# Designing a minibinder against a Brevibacillus YueH family protein

The target is a YueH family protein from an unclassified Brevibacillus.

Target sequence: MSLKVKKVMLGQVAQHPYNVYIQRVNEEKADIVSIPLLEWSTIIPDDEGSGSLQEIEALHERIRISLERPLFFRDADMLTEKILRWVTHHDD

Starting minibinder sequence: QLSEFSEEIIEAAARALGIELTDDSKITAVVSDEGSNYVLSRVDITVKDKDGNNRTLFIRKLKGDGEVLITAYLIDDRTERPIGEASIN

Computed backbone of the complex, before any changes:
Amino acid sequence: MSLKVKKVMLGQVAQHPYNVYIQRVNEEKADIVSIPLLEWSTIIPDDEGSGSLQEIEALHERIRISLERPLFFRDADMLTEKILRWVTHHDD
Amino acid sequence: QLSEFSEEIIEAAARALGIELTDDSKITAVVSDEGSNYVLSRVDITVKDKDGNNRTLFIRKLKGDGEVLITAYLIDDRTERPIGEASIN
């Protein structure tokens, strides 16, 4: 099991970076992604977004929509892109 | 235009969202990111809707495995929220 911490600056109001925690849960074959300052978290199973482009797009959309609760569209979209890159870059 | 977004794609996105592109329409952002199994590209274009309101045409292009998915959003510049969405095929 591993934990990664990524720091991200969002939008024009980037006076304090957000800590993004990515916890690999091997028993569930999933990653847990959490951002405490936004009171936001999600779980991303390995199978989600691993097949077709439609599945990748659907995963991106569900995470972005969830992040639109605390964030405006552009920040939510950009953060979703970063999260998915961080989660998928370690799938050797 | 830029190599990742042809004029045909941009015009199709505008048409799907009820937007007429004019000489005043400007590309304000271009982002490209390469994931492990896909390439994500994005362009922001300033536009006016048919009532003269300022909007942003936001186009996402996802490419991988010989397939391309393009989704366009019309963003209300005042609220920074999407007010329209369309798939471009």

All structures and binding outcomes here are computed predictions, with no experiment behind them.

## The first two strands and the acidic residues opposite

The predicted binding call for E34G/R42K against the target is a gain over the starting design. On the binder's first strand, Glu34 makes a backbone hydrogen bond to target Arg85, whereas Gly34 has no lasting contact. On the second strand, Lys42 keeps the salt bridges that Arg42 makes with target Asp77 and Glu81, so either positive side chain can pair with this acidic patch. The contacts do not explain the gain, and neither change can be credited alone. Both are carried forward into the parent, the best design so far, from which each new mutant is made.

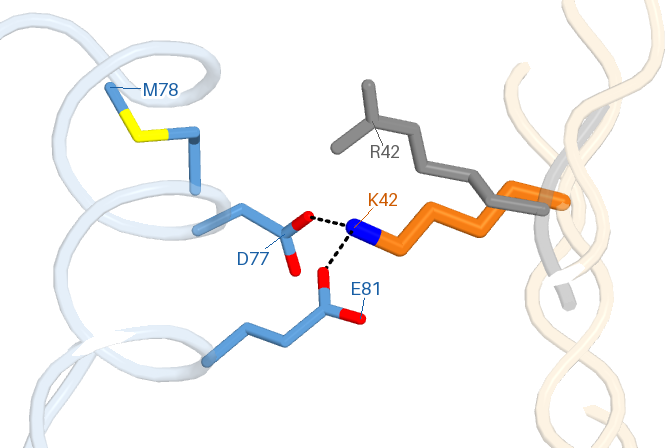
R42K is shown with the old side chain in gray, the new one in orange, and target Asp77, Met78 and Glu81 in blue. Here and below, any dashes link polar atoms that lie close in one sampled model; some don't hold up in repeat predictions, and the text doesn't count them.

## The third strand and the outer strands

The R60E/L62M mutant is predicted to bind the target far less tightly than the parent. On the third strand, binder Arg60 forms salt bridges with target Glu57 and Asp77 and a hydrogen bond with target His60, while binder Leu62 rests against target Leu53 and Ile56. The mutant cannot be placed reliably on the target. A glutamate between acidic residues is a likely cause, although the methionine's effect is not separated from it.

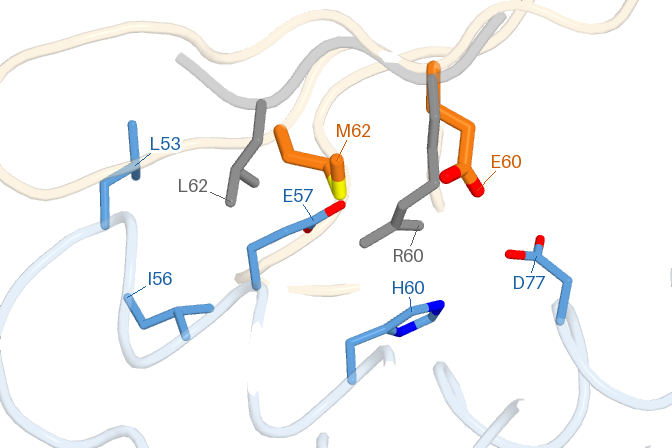
R60E/L62M is laid onto the parent's pose, beside target Leu53, Ile56, Glu57, His60 and Asp77.

In the presence of E80K, predicted binding appears enhanced. Binder residue 80, on the fifth strand, lies against target Phe72 as either glutamate or lysine, so the contacts leave the gain unexplained. Lysine's longer hydrocarbon stem may suit the aromatic ring, or its charge may suit the target's many acidic residues. Lys80 joins the parent.

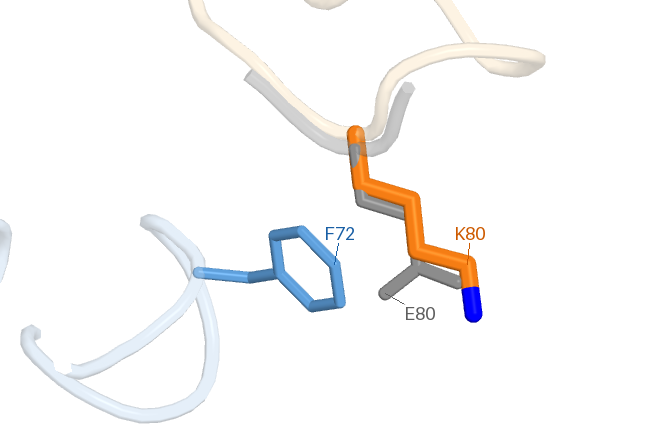
E80K is shown beside target Phe72.

G35F, when placed in the parent, leaves predicted binding about where it was. Gly35, on the binder's first strand, has no persistent partner, and the new phenylalanine leans on target Arg85. An aromatic ring can pack well along an arginine, but an added contact need not improve an interface. The parent keeps its glycine.

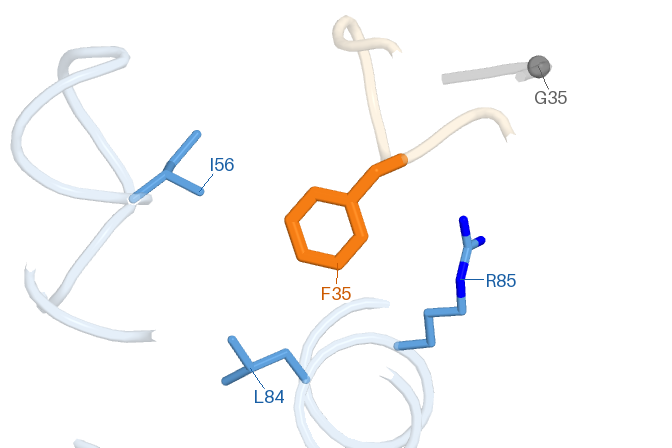
G35F is shown near target Ile56, Leu84 and Arg85, with the parent laid onto the mutant's pose.

With L62E/K80R, interaction with the target is predicted to be strongly disfavored. Binder Leu62 packs against target Leu53, Ile56 and Glu57. Glu62 retains only the Leu53 packing and brings a negative charge close to Glu57, and binder Arg60 loses its hydrogen bond to target His60. Binder Arg80 touches target Phe72 just as the lysine does. The likelier source of the loss is therefore the acid at position 62, on a surface that is partly hydrophobic and partly acidic.

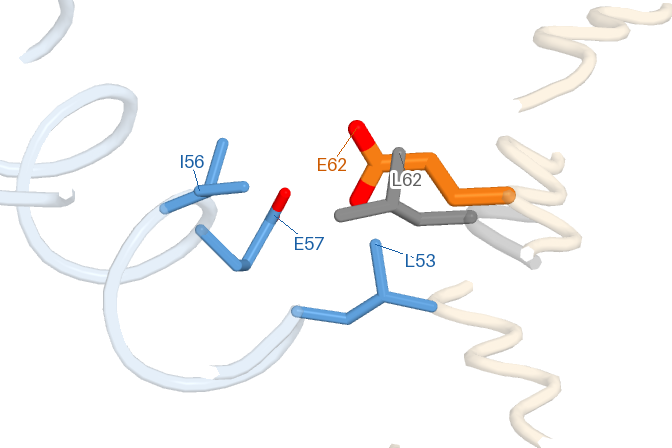
L62E is shown with target Leu53, Ile56 and Glu57.

The predicted binding call for D33S/G35F is a gain. Asp33, on the binder's first strand, forms a salt bridge with target Arg85 but sits near the like charge of target Glu81. Ser33 instead hydrogen-bonds to Glu81 and packs against Arg85. Binder Phe35 now lies against target Leu84, Arg85 and His90. Its neighbors engage too: Gly34 makes a backbone hydrogen bond to target Arg85, and Ser36 hydrogen-bonds to target His90.

Since G35F alone makes little difference, the serine matters in this pair, perhaps because removing the repulsion lets the strand settle against the target. D33S is not tested alone, so it may or may not need the ring. Both changes enter the parent.

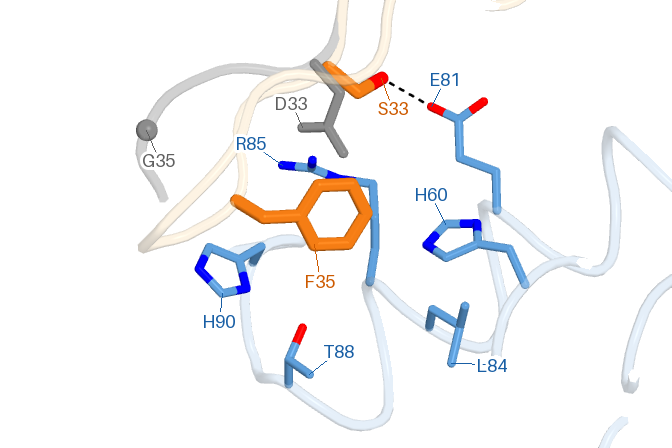
D33S/G35F is shown with target Glu81, Leu84, Arg85 and His90, with the earlier parent laid onto the mutant's pose.

## The third and fourth strands and a nearby loop

The E67D/L69F mutant is expected to bind less tightly than the parent. Both positions lie on the binder's fourth strand. Asp67 keeps the glutamate's contact with target Leu53, and Phe69 keeps the leucine's contacts with target Leu53 and Gln54 while also reaching Glu57. Meanwhile, binder Arg60 trades its salt bridge with target Asp77 for one with Glu61. The larger ring may disturb the fit, but the contacts give no clear cause.

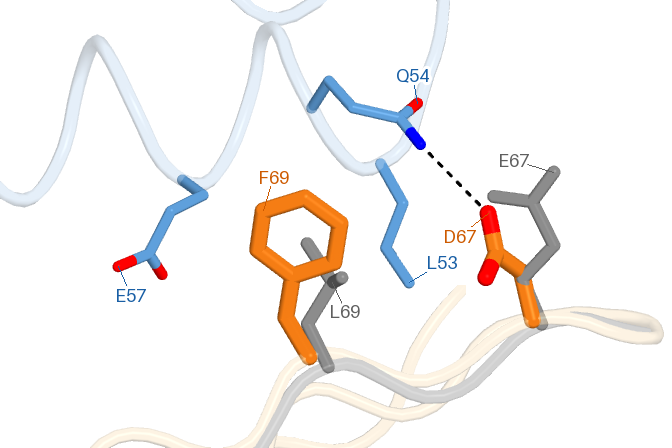
E67D/L69F is shown with target Leu53, Gln54 and Glu57.

In the presence of K63S/T79G, modelled binding appears diminished. Before and after the changes, binder residue 63 on the third strand only grazes target Leu53, and loop residue 79 only grazes target Phe72. Contacts shift elsewhere, including the loss of binder Phe58's packing against target Arg74. Glycine may loosen the loop, but the direct contacts do not account for the result.

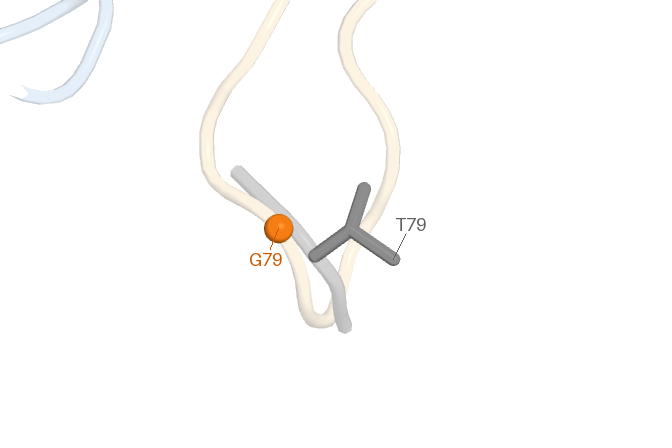
T79G is shown with no target residue near enough to draw.

L40R/L62R, when placed in the parent, shifts predicted binding sharply for the worse. Binder residue 40, on the second strand, packs against target Glu81 as either leucine or arginine. Binder Arg62 gives up the leucine's packing against target Leu53 and Glu57 for a salt bridge with Glu57 and a hydrogen bond with His60. Binder Gly34 and Ser36 lose their hydrogen bonds to target Arg85 and His90. The new polar contacts apparently fail to repay these losses, though neither arginine can be blamed alone.

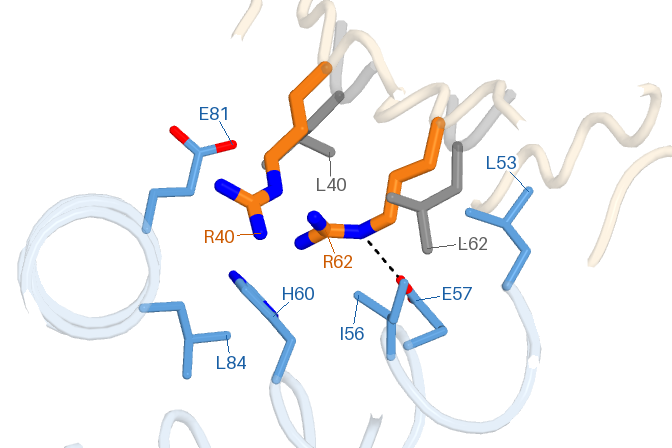
L40R/L62R is shown with target Leu53, Glu57, His60 and Glu81.

With F58I/E67Q, interaction with the target is predicted to be heavily disfavored. Phe58, on the binder's third strand, spreads across target Phe73, Arg74 and Asp77, while Ile58 reaches only Phe73. Binder Glu67 packs against target Leu53, but Gln67 merely brushes Leu53 and Gln54. Both sites thus lose packing, and a small branched side chain is plausibly a poor substitute for a broad, flat ring.

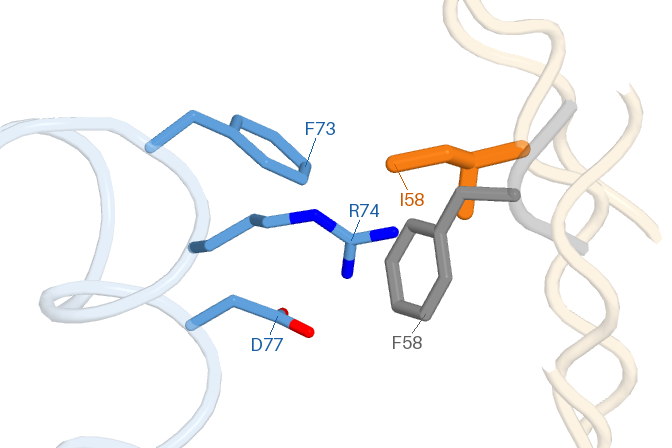
F58I is shown with target Phe73, Arg74 and Asp77.

The predicted binding call for L62I/T71N is essentially no change. Binder Ile62 preserves the leucine's packing against target Leu53 and Glu57, which supports the idea that this site suits an aliphatic side chain. On the fourth strand, Asn71 hydrogen-bonds to target Glu57, which Thr71 hardly reaches. Such a bond may gain little because it replaces bonds to water. Neither change is kept.

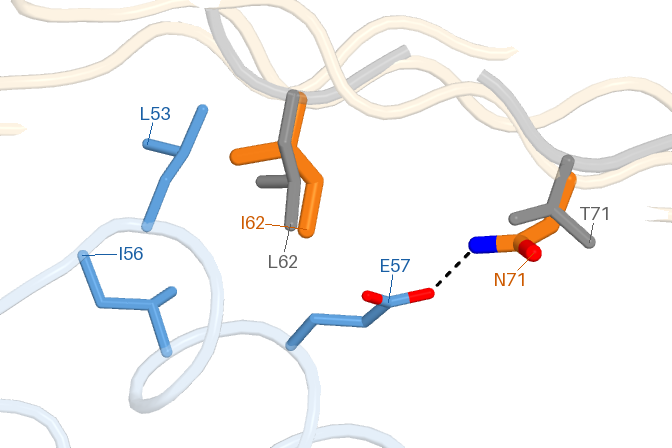
L62I/T71N is shown with target Leu53, Ile56 and Glu57.

The V68E mutant is expected to bind about as well as the parent, and it is not carried forward. Binder residue 68, on the fourth strand, has only marginal contact with target Leu53 in either form, which may be why a charge is tolerated. Binder Arg60 again exchanges target Asp77 for Glu61, so that exchange alone is unlikely to explain the loss with E67D/L69F.

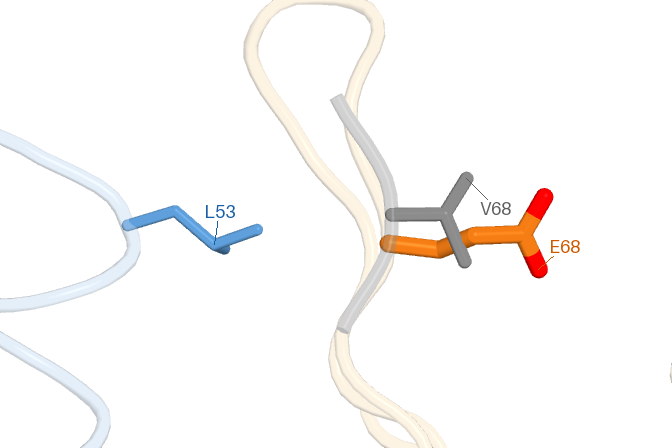
V68E is shown beside target Leu53.

## The basic residues facing target Glu57, Asp77 and Glu81

In the presence of K42R/Y73F, predicted binding appears diminished. Binder Arg42 keeps the salt bridges to target Asp77 and Glu81. On the fourth strand, binder residue 73 loses its hydroxyl, still packs against the target's Phe73, and also meets target Arg64. Elsewhere, binder Ser36 lets go of target His90, and binder Leu40 of target Glu81. Together with E34G/R42K, this suggests a preference for lysine at position 42, but each comparison includes a second change.

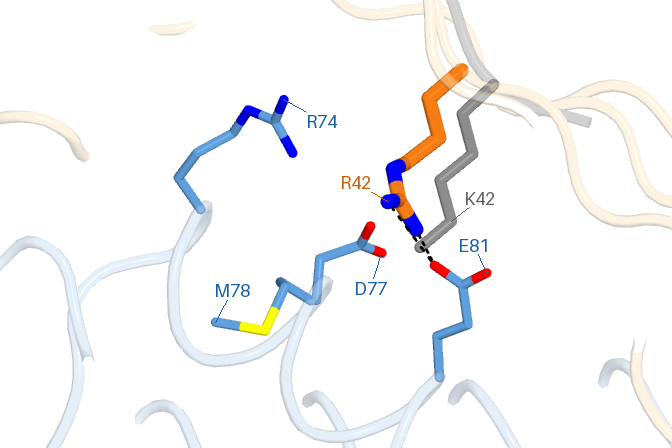
K42R is shown with target Arg74, Asp77, Met78 and Glu81.

R60W, when placed in the parent, causes a large unfavorable shift in predicted binding. Binder Arg60 bridges target Glu57 and Asp77, and with tryptophan in its place no dependable arrangement of the complex emerges. This single change isolates the importance of position 60. A bulky, neutral ring cannot form those salt bridges and may also fit poorly.

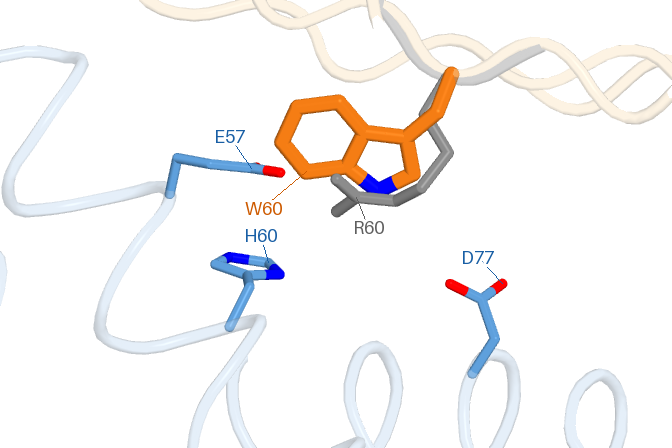
R60W is laid onto the parent's pose, beside target Glu57, His60 and Asp77.

With K42L/L69V, interaction with the target is predicted to be strongly disfavored. In the parent, Lys42 pairs with target Asp77 and Glu81, and Leu69 rests on target Leu53 and Gln54. The mutant's position on the target is too uncertain for contacts to be assigned. Removing the charge opposite the acidic patch is a plausible cause, although the shorter valine may contribute.

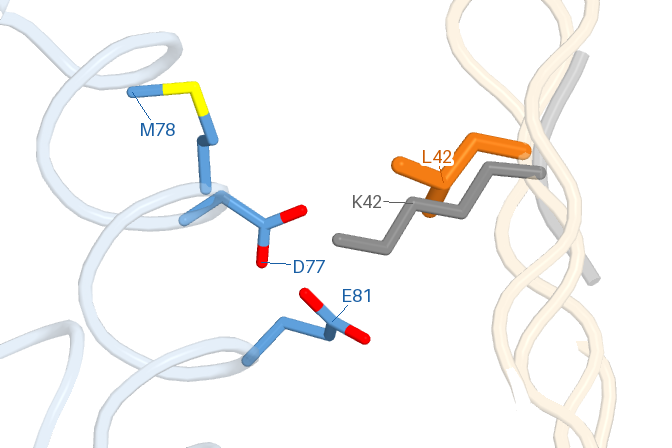
K42L is shown with target Asp77, Met78 and Glu81.

The predicted binding call for K42I/R60T is a large loss. The binder's salt bridges to target Glu57, Asp77 and Glu81 disappear, and it docks differently. Its Ile42 now lies against target Ser34 and Pro36, and its Thr60 just brushes target Gln23. This move suggests that the two basic residues help determine where the binder sits.

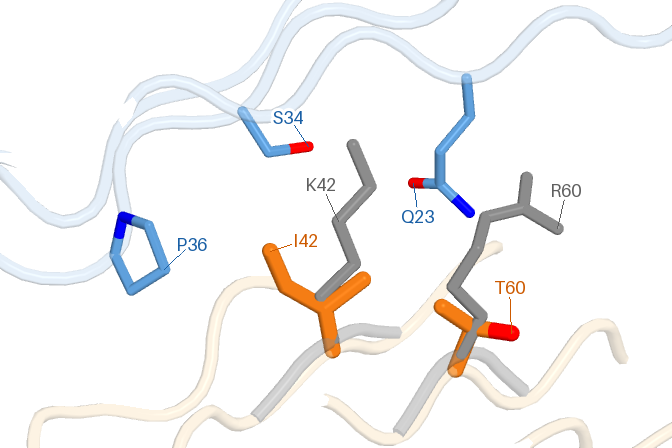
K42I/R60T is shown with target Gln23, Ser34 and Pro36, with the parent laid onto the mutant's pose.

## The interface as a whole

The best design overall carries D33S/E34G/G35F/R42K/E80K. It is predicted to bind far better than the starting design, and its interface is modelled with confidence.

Final sequence: QLSEFSEEIIEAAARALGIELTDDSKITAVVSSGFSNYVLSKVDITVKDKDGNNRTLFIRKLKGDGEVLITAYLIDDRTKRPIGEASIN

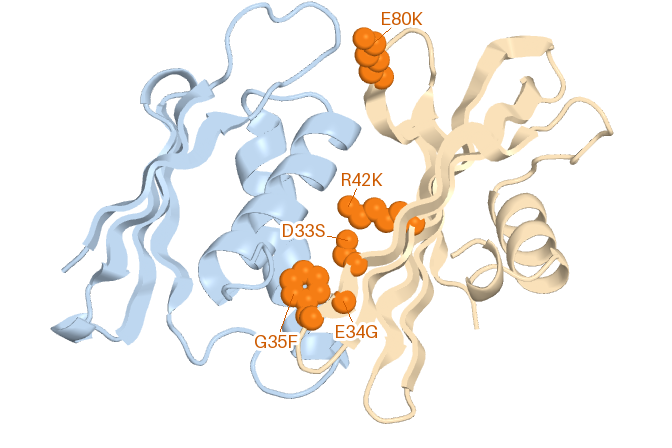
The final complex is shown with the target in pale blue, the binder in pale orange, and the side chains that differ from the start as orange spheres.

The predictions favor a binder that presents positive charges to target Glu57, Asp77 and Glu81, with arginine at position 60 and, less certainly, lysine rather than arginine at 42. Around these charges they favor nonpolar packing: binder Phe58 across target Phe73, Arg74 and Asp77, and leucine or isoleucine at 62 and leucine at 69 against target Leu53. These packing preferences are inferred from paired changes.

On the outer strands, the predictions favor lysine over glutamate at binder position 80, beside target Phe72. They also favor a small, neutral hydrogen-bonding residue, serine, at 33 opposite target Glu81, combined with binder Phe35 against target Leu84, Arg85 and His90. They argue against removing the positive charge at 42 or 60, placing either charge at 62, and shrinking the ring at 58.